Nanobody substitutions against a DUF370 domain-containing protein from Eubacteriaceae

The site on this DUF370 domain-containing protein posed a problem of mixed chemistry. Glutamates on a helix lay near an arginine on a strand, among nonpolar and amide side chains, so a binder had to accommodate both signs of charge while covering hydrophobic surface. Every structure and binding verdict here came from computation, and none from experiment.

Target sequence: MLLHLGEDEMVLLKDIVAIINLEQDYIPKYTQEFLEIVEEKGLIKRISQNPKSFVLTEIDHKFFIYYSPISSSTLLKRMGFIDRLSQEELI

Starting nanobody sequence: QVQLVESGGGLVQAGGSLRLSCAASGITFSDFNMAWYRQDPGKQRALVARITWLKWLKYDDSVKGRFTISRDNAKNTVHLQMNSLKPEDTAVYYCNADDASRGLDYWGQGTQVTVSS

Backbone model:
Amino acid sequence: MLLHLGEDEMVLLKDIVAIINLEQDYIPKYTQEFLEIVEEKGLIKRISQNPKSFVLTEIDHKFFIYYSPISSSTLLKRMGFIDRLSQEELI
Amino acid sequence: QVQLVESGGGLVQAGGSLRLSCAASGITFSDFNMAWYRQDPGKQRALVARITWLKWLKYDDSVKGRFTISRDNAKNTVHLQMNSLKPEDTAVYYCNADDASRGLDYWGQGTQVTVSS
């Protein structure tokens, strides 16, 4: 199952590690530090220069990072609709 | 050719203010984290303030509440507003642009700030 992240970027739901809301006025320091570390270690796709969400994926122990123009709430709604049939546990 | 050109340094009395500016060219500015570093004679450069490409802020504890970093992505500029200056703030200030995901790290020529008592 695929989640659309904006433009022509899609990711497998199973590969998603985290979705972070970037529309907040305040991003906690620990979240900022986490994103800095991941950016140093992973491949980044800036789908938008004004992203509404950060999507972290992991494939074969490699991080792939997407900065999406789609809000985290919209992505979660899309995941919830897709996942209703298949996902009853947190990863 | 990447260029970072600082301006706005000079001599100021303690308690005064300066505004440093850094004009960037030759980069996709909105992708870069921008920062101001200082260098004291015989020492390594130390972070003063940073504003990420997501506009998140980090300050050295010694300047919190006195200095403000800002960026203007439309003009490819980063600024450091330096208020309530102290003699201890005397240093050469450098503009830095980095994109760690690409291993890119660029530096300006530096601008002298001198705070007299």

Numbering runs sequentially along each chain and follows no antibody scheme. At the start, the nanobody's CDR1 met target Arg46 and Gln49, CDR2 covered a largely nonpolar stretch including Ile27, Leu35, Pro51 and Tyr67, and CDR3 reached Glu40, Ile44 and Arg46. All substitutions were in the nanobody, and each variant was built on and compared with the reference, the best design up to that point.

Variant 1. With Asp99Trp and Ser101Asn in CDR3, the modelled complex seemed more loosely bound. Asp99 had formed a salt bridge with target Arg46, and Ser101 had rested against Ile44. The variant had no reliable pose from which to read new contacts. Losing the charge pair was a plausible cause, but the two substitutions could not be separated.

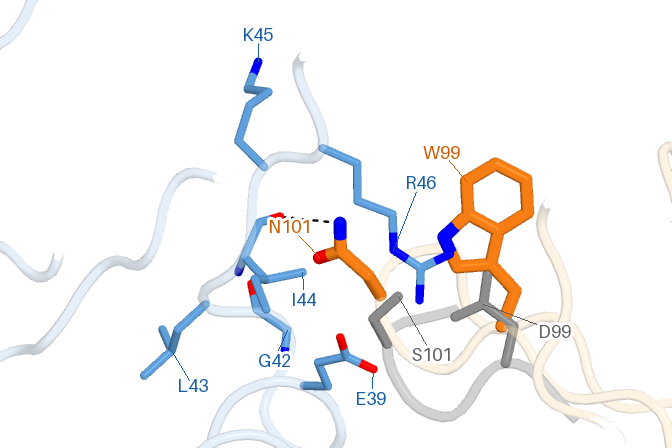
Asp99Trp and Ser101Asn near target Glu39, Ile44 and Arg46, with old side chains in gray, new ones in orange and target residues in blue. Only one of the repeated predictions is pictured each time, with dashes for its possible hydrogen bonds; the discussion ignores those that don't recur across predictions.

Variant 2. Set against the reference, Trp53Glu in CDR2 gave far inferior predicted binding. The tryptophan had hydrogen-bonded to target Glu39 and lain against Arg46, Pro51 and Tyr67. No dependable pose remained, probably because glutamate removed the broad ring and put a negative charge near Glu39.

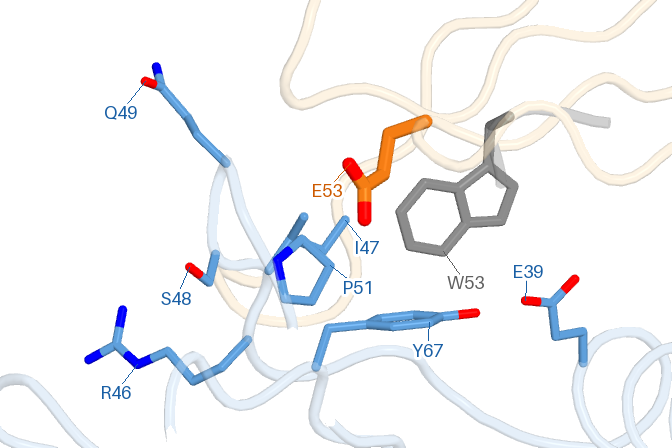
Trp53Glu with target Glu39, Arg46, Pro51 and Tyr67.

Variant 3. Relative to the reference, Leu54Val in CDR2 was predicted to disfavor complex formation strongly. Leucine had touched target Pro51 and Tyr67, whereas the valine variant could not be placed with confidence. Both side chains are nonpolar, which suggested that leucine's reach or shape mattered.

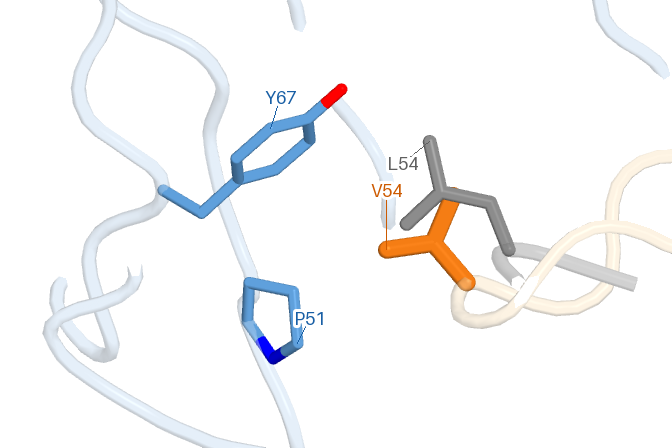
Leu54Val beside target Pro51 and Tyr67.

Variant 4. With Ser101Val, the computed complex seemed much more loosely bound, and its pose was uncertain. Although the serine's neighbor was the hydrophobic target Ile44, a more hydrophobic partner did not help. Valine's extra bulk may have crowded the loop.

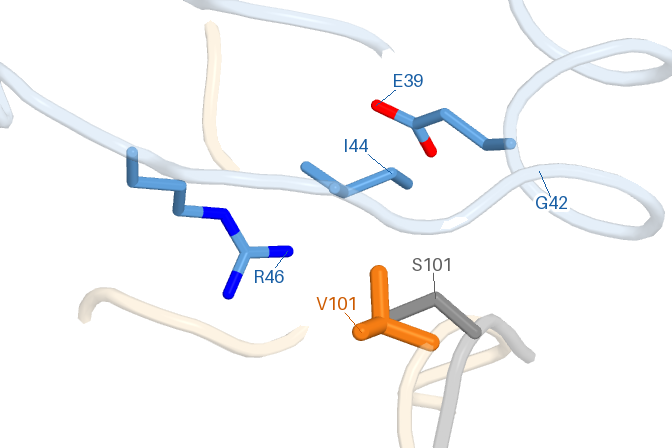
Ser101Val among target Glu39, Gly42, Ile44 and Arg46.

Variant 5. Asp31Glu in CDR1 showed predicted binding superior to that of the reference. Glutamate kept the aspartate's contact with target Arg46 and its hydrogen bond to Gln49, and added packing against Gln49, plausibly through its extra methylene. This variant became the reference.

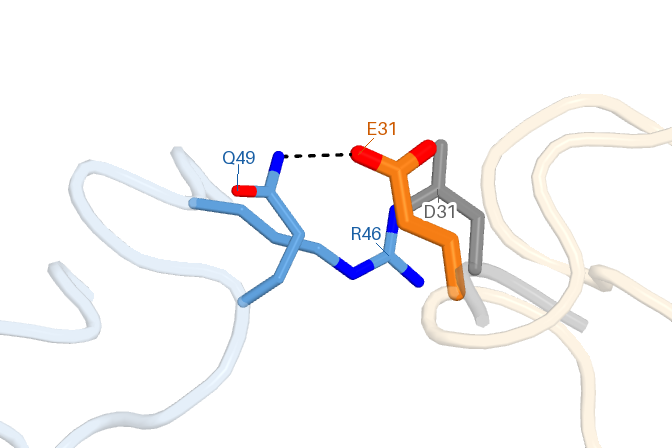
Asp31Glu with target Arg46 and Gln49.

Variant 6. Glu31Gln together with Ala100His in CDR3 was expected to disfavor complex formation heavily. Glu31 had engaged target Arg46 and Gln49, and Ala100 had sat against Glu40. With no trustworthy pose, either the lost charge or the larger ring could have been responsible.

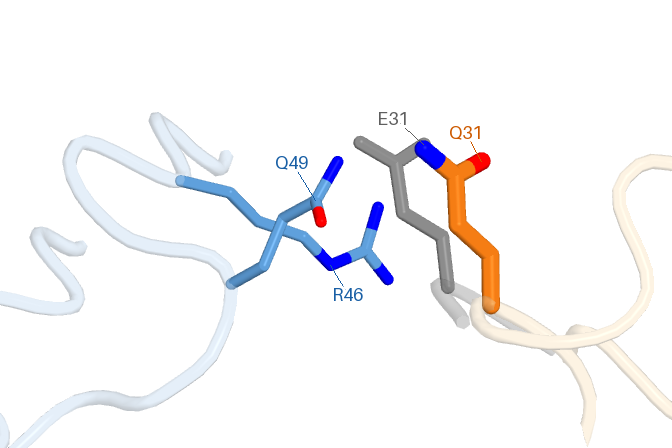
Glu31Gln beside target Arg46 and Gln49.

Variant 7. With Ser30Leu in CDR1 and Ser101Asn, the predicted complex seemed far looser and had no settled pose. In the reference, Ser30 touched target Gln49, while Ser101 lay against Glu39 and Ile44 and shared a backbone-to-backbone hydrogen bond with Glu39. Both substitutions enlarged a small contact residue, so neither could be blamed alone.

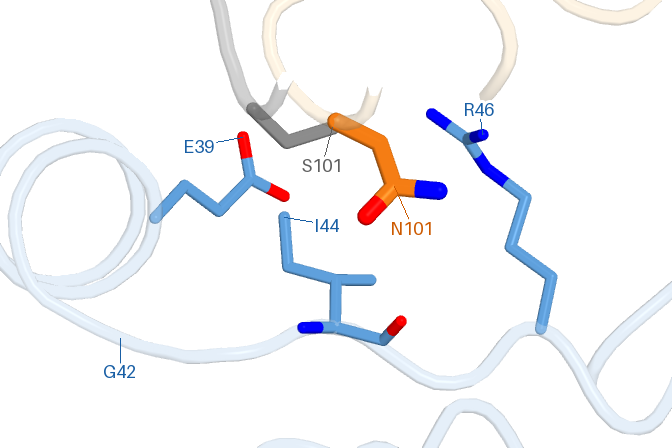
Ser101Asn among target Glu39, Gly42, Ile44 and Arg46.

Variant 8. The Glu31Leu variant fell far below the reference in computed binding and could not be positioned reliably. Leucine offered similar bulk but could neither hydrogen-bond to target Gln49 through its side chain nor complement the charge of Arg46. The position therefore appeared to need polarity.

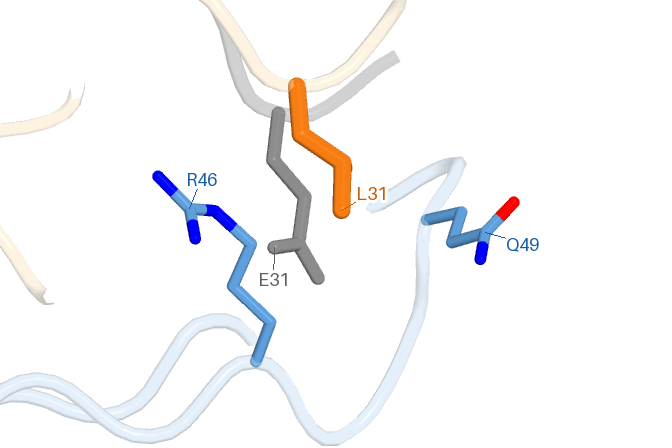
Glu31Leu with target Arg46 and Gln49.

Variant 9. Ser30Lys was predicted to work strongly against complex formation. The serine's contact with target Gln49 gave way to an uncertain pose. A long, positive side chain may have fitted poorly so near Gln49 and the positive Arg46.

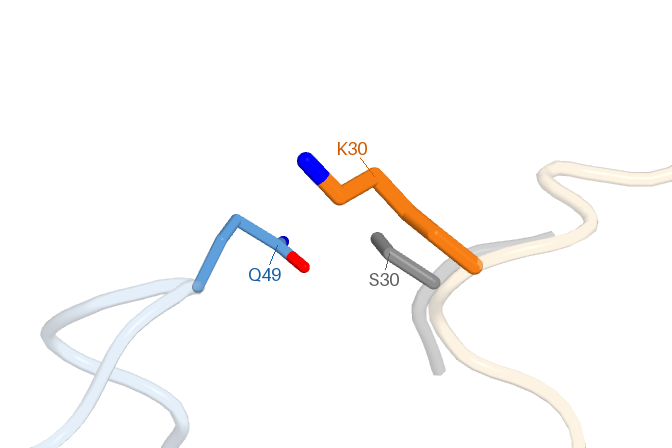
Ser30Lys beside target Gln49.

Variant 10. With Ser30Pro and Asp98Ala in CDR3, the modelled complex seemed more tightly bound. Proline touched target Gln49 as serine had, and position 98 made no lasting target contact before or after, so the contacts did not explain the gain. Proline may have stiffened CDR1, or alanine may have altered the shape of CDR3. Both were carried into the new reference.

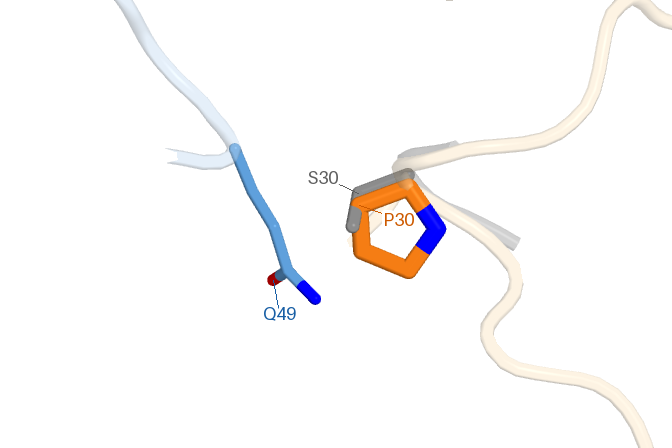
Ser30Pro beside target Gln49.

Variant 11. Glu31Arg combined with Leu54Pro gave predicted binding far inferior to the reference, with no credible pose. The first replaced the acid beside target Arg46 with a like charge, and the second removed the leucine covering Pro51 and Tyr67 while constraining the backbone. Either might have sufficed.

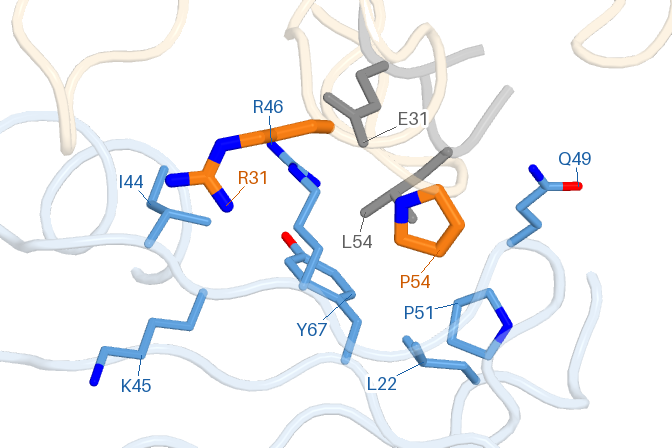
Glu31Arg and Leu54Pro with target Arg46, Gln49, Pro51 and Tyr67.

Variant 12. Trp56Gly in CDR2 was computed to disfavor the complex sharply. The tryptophan had covered target Ile27, Gln32 and Leu35, and without it the pose was unreliable. Glycine presumably left that mostly nonpolar patch bare and may also have loosened the loop.

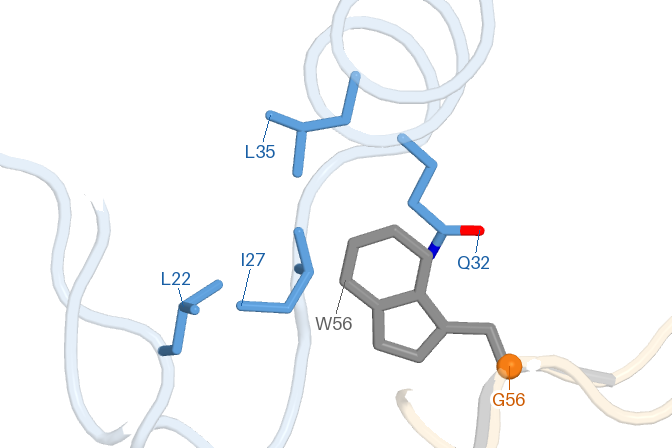
Trp56Gly, with the variant laid onto the earlier design's pose, near target Leu22, Ile27, Gln32 and Leu35.

Variant 13. With Ser101Tyr, the complex was predicted to be much more loosely bound and had no well-defined pose. As with valine, added bulk probably disturbed the close approach to target Glu39 and Ile44, including the backbone hydrogen bond. Keeping a hydroxyl did not compensate.

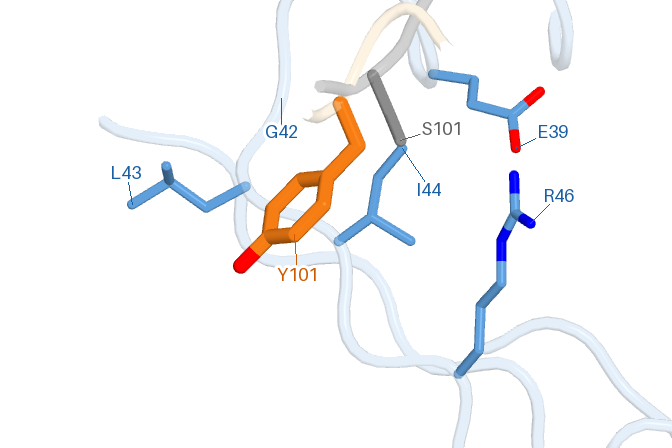
Ser101Tyr among target Glu39, Gly42, Ile44 and Arg46.

Variant 14. Pairing Glu31Asp with Asp99Trp left modelled binding far inferior to the reference, without a dependable pose. One substitution shortened the acid that met target Arg46 and Gln49, and the other removed the salt-bridge partner of Arg46. This variant alone could not apportion the loss.

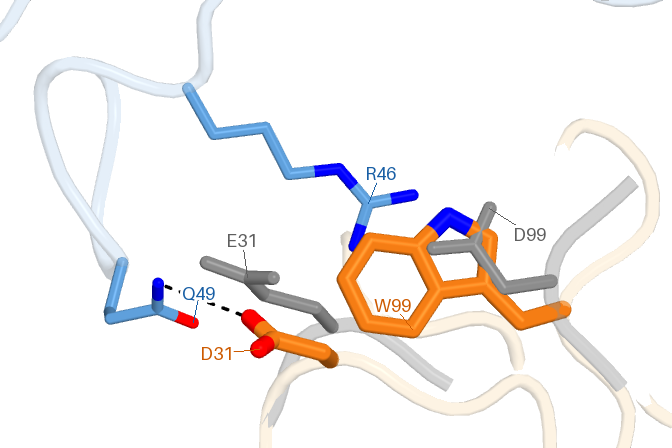
Glu31Asp and Asp99Trp with target Arg46 and Gln49.

Variant 15. Relative to the reference, Glu31Asp alone seemed to leave predicted complex formation about unchanged. Aspartate gave up packing against target Gln49 but kept the hydrogen bond to it, still touched Arg46 and gained a backbone hydrogen bond there. Glutamate's earlier advantage thus seemed to depend on context, and the loss in variant 14 pointed to Asp99Trp. The reference kept Glu31.

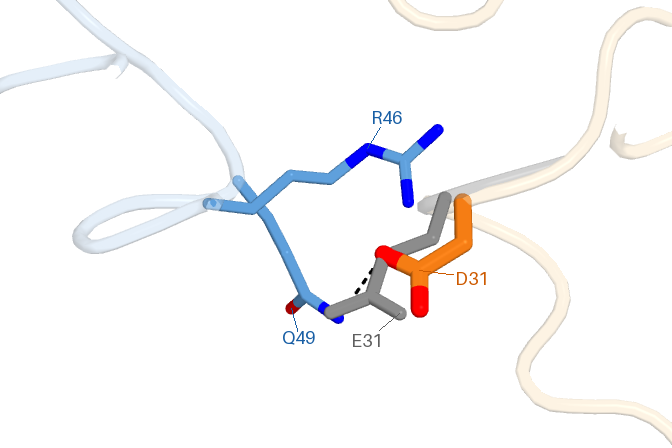
Glu31Asp beside target Arg46 and Gln49.

Variant 16. With Trp56Phe, the computed complex seemed more tightly bound. Phenylalanine met the same target residues, Ile27, Gln32 and Leu35, so no new contact accounted for the gain. A smaller, wholly nonpolar ring may have sat more comfortably while still covering the patch. This variant became the reference.

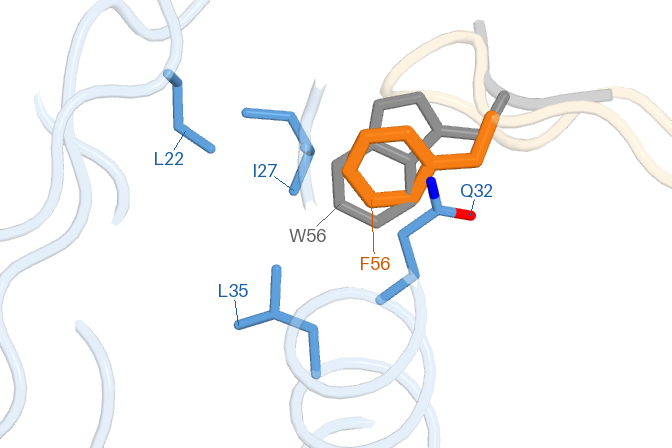
Trp56Phe with target Leu22, Ile27, Gln32 and Leu35.

Variant 17. Phe56Tyr with Leu57Tyr, both in CDR2, gave predicted binding inferior to the reference. Tyr56 kept target Ile27 and Gln32 but lost Leu35, while position 57 had no persistent target contact in either form. The new hydroxyl at 56 may have shifted the ring, although an indirect effect of Tyr57 could not be excluded.

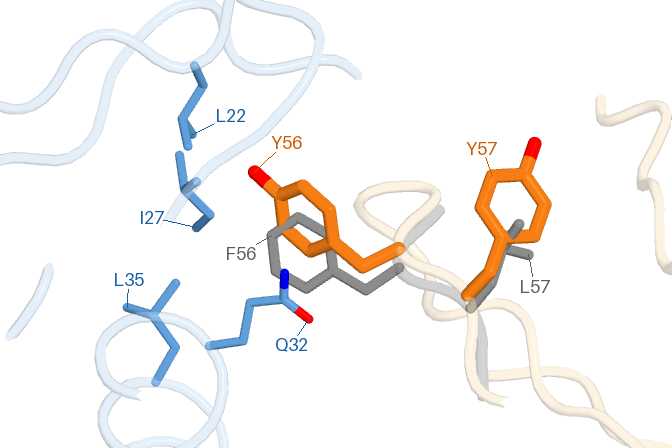
Phe56Tyr and Leu57Tyr with target Leu22, Ile27, Gln32 and Leu35.

The best design overall was variant 16, carrying Ser30Pro, Asp31Glu, Trp56Phe and Asp98Ala. It was predicted to bind far better than the starting nanobody, with a confidently modelled interface.

Final nanobody sequence: QVQLVESGGGLVQAGGSLRLSCAASGITFPEFNMAWYRQDPGKQRALVARITWLKFLKYDDSVKGRFTISRDNAKNTVHLQMNSLKPEDTAVYYCNAADASRGLDYWGQGTQVTVSS

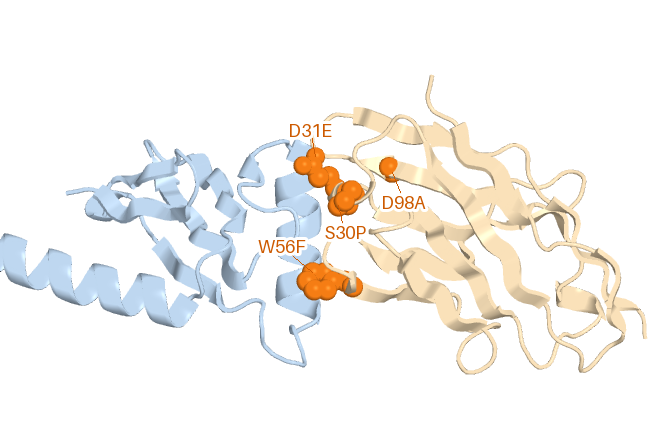
The whole final complex, with the target in pale blue, the nanobody in pale orange and the side chains that differ from the start as orange spheres.

Against this target, the predictions favored a hydrophobic CDR2 flanked by acidic residues. In the nanobody, they favored Trp53 for bonding to target Glu39 and covering Arg46, Gln49, Pro51 and Tyr67, Leu54 against Pro51 and Tyr67, and a phenylalanine at 56 over Ile27, Gln32 and Leu35. They also favored either acid at 31 beside target Arg46 and Gln49, Asp99 paired with Arg46, and a small serine at 101 against Glu39 and Ile44. Pro30 and Ala98 were supported only as a pair, and Ala100, against target Glu40, was never changed alone. Two nanobody arginines went untested: Arg50, which formed a salt bridge with target Glu36 in the final model, and Arg102, which sat near the like-charged Arg46. The predictions argued against removing the acids at 31 and 99, putting an acid at 53, shortening 54, stripping the ring from 56, placing lysine at 30 or enlarging 101.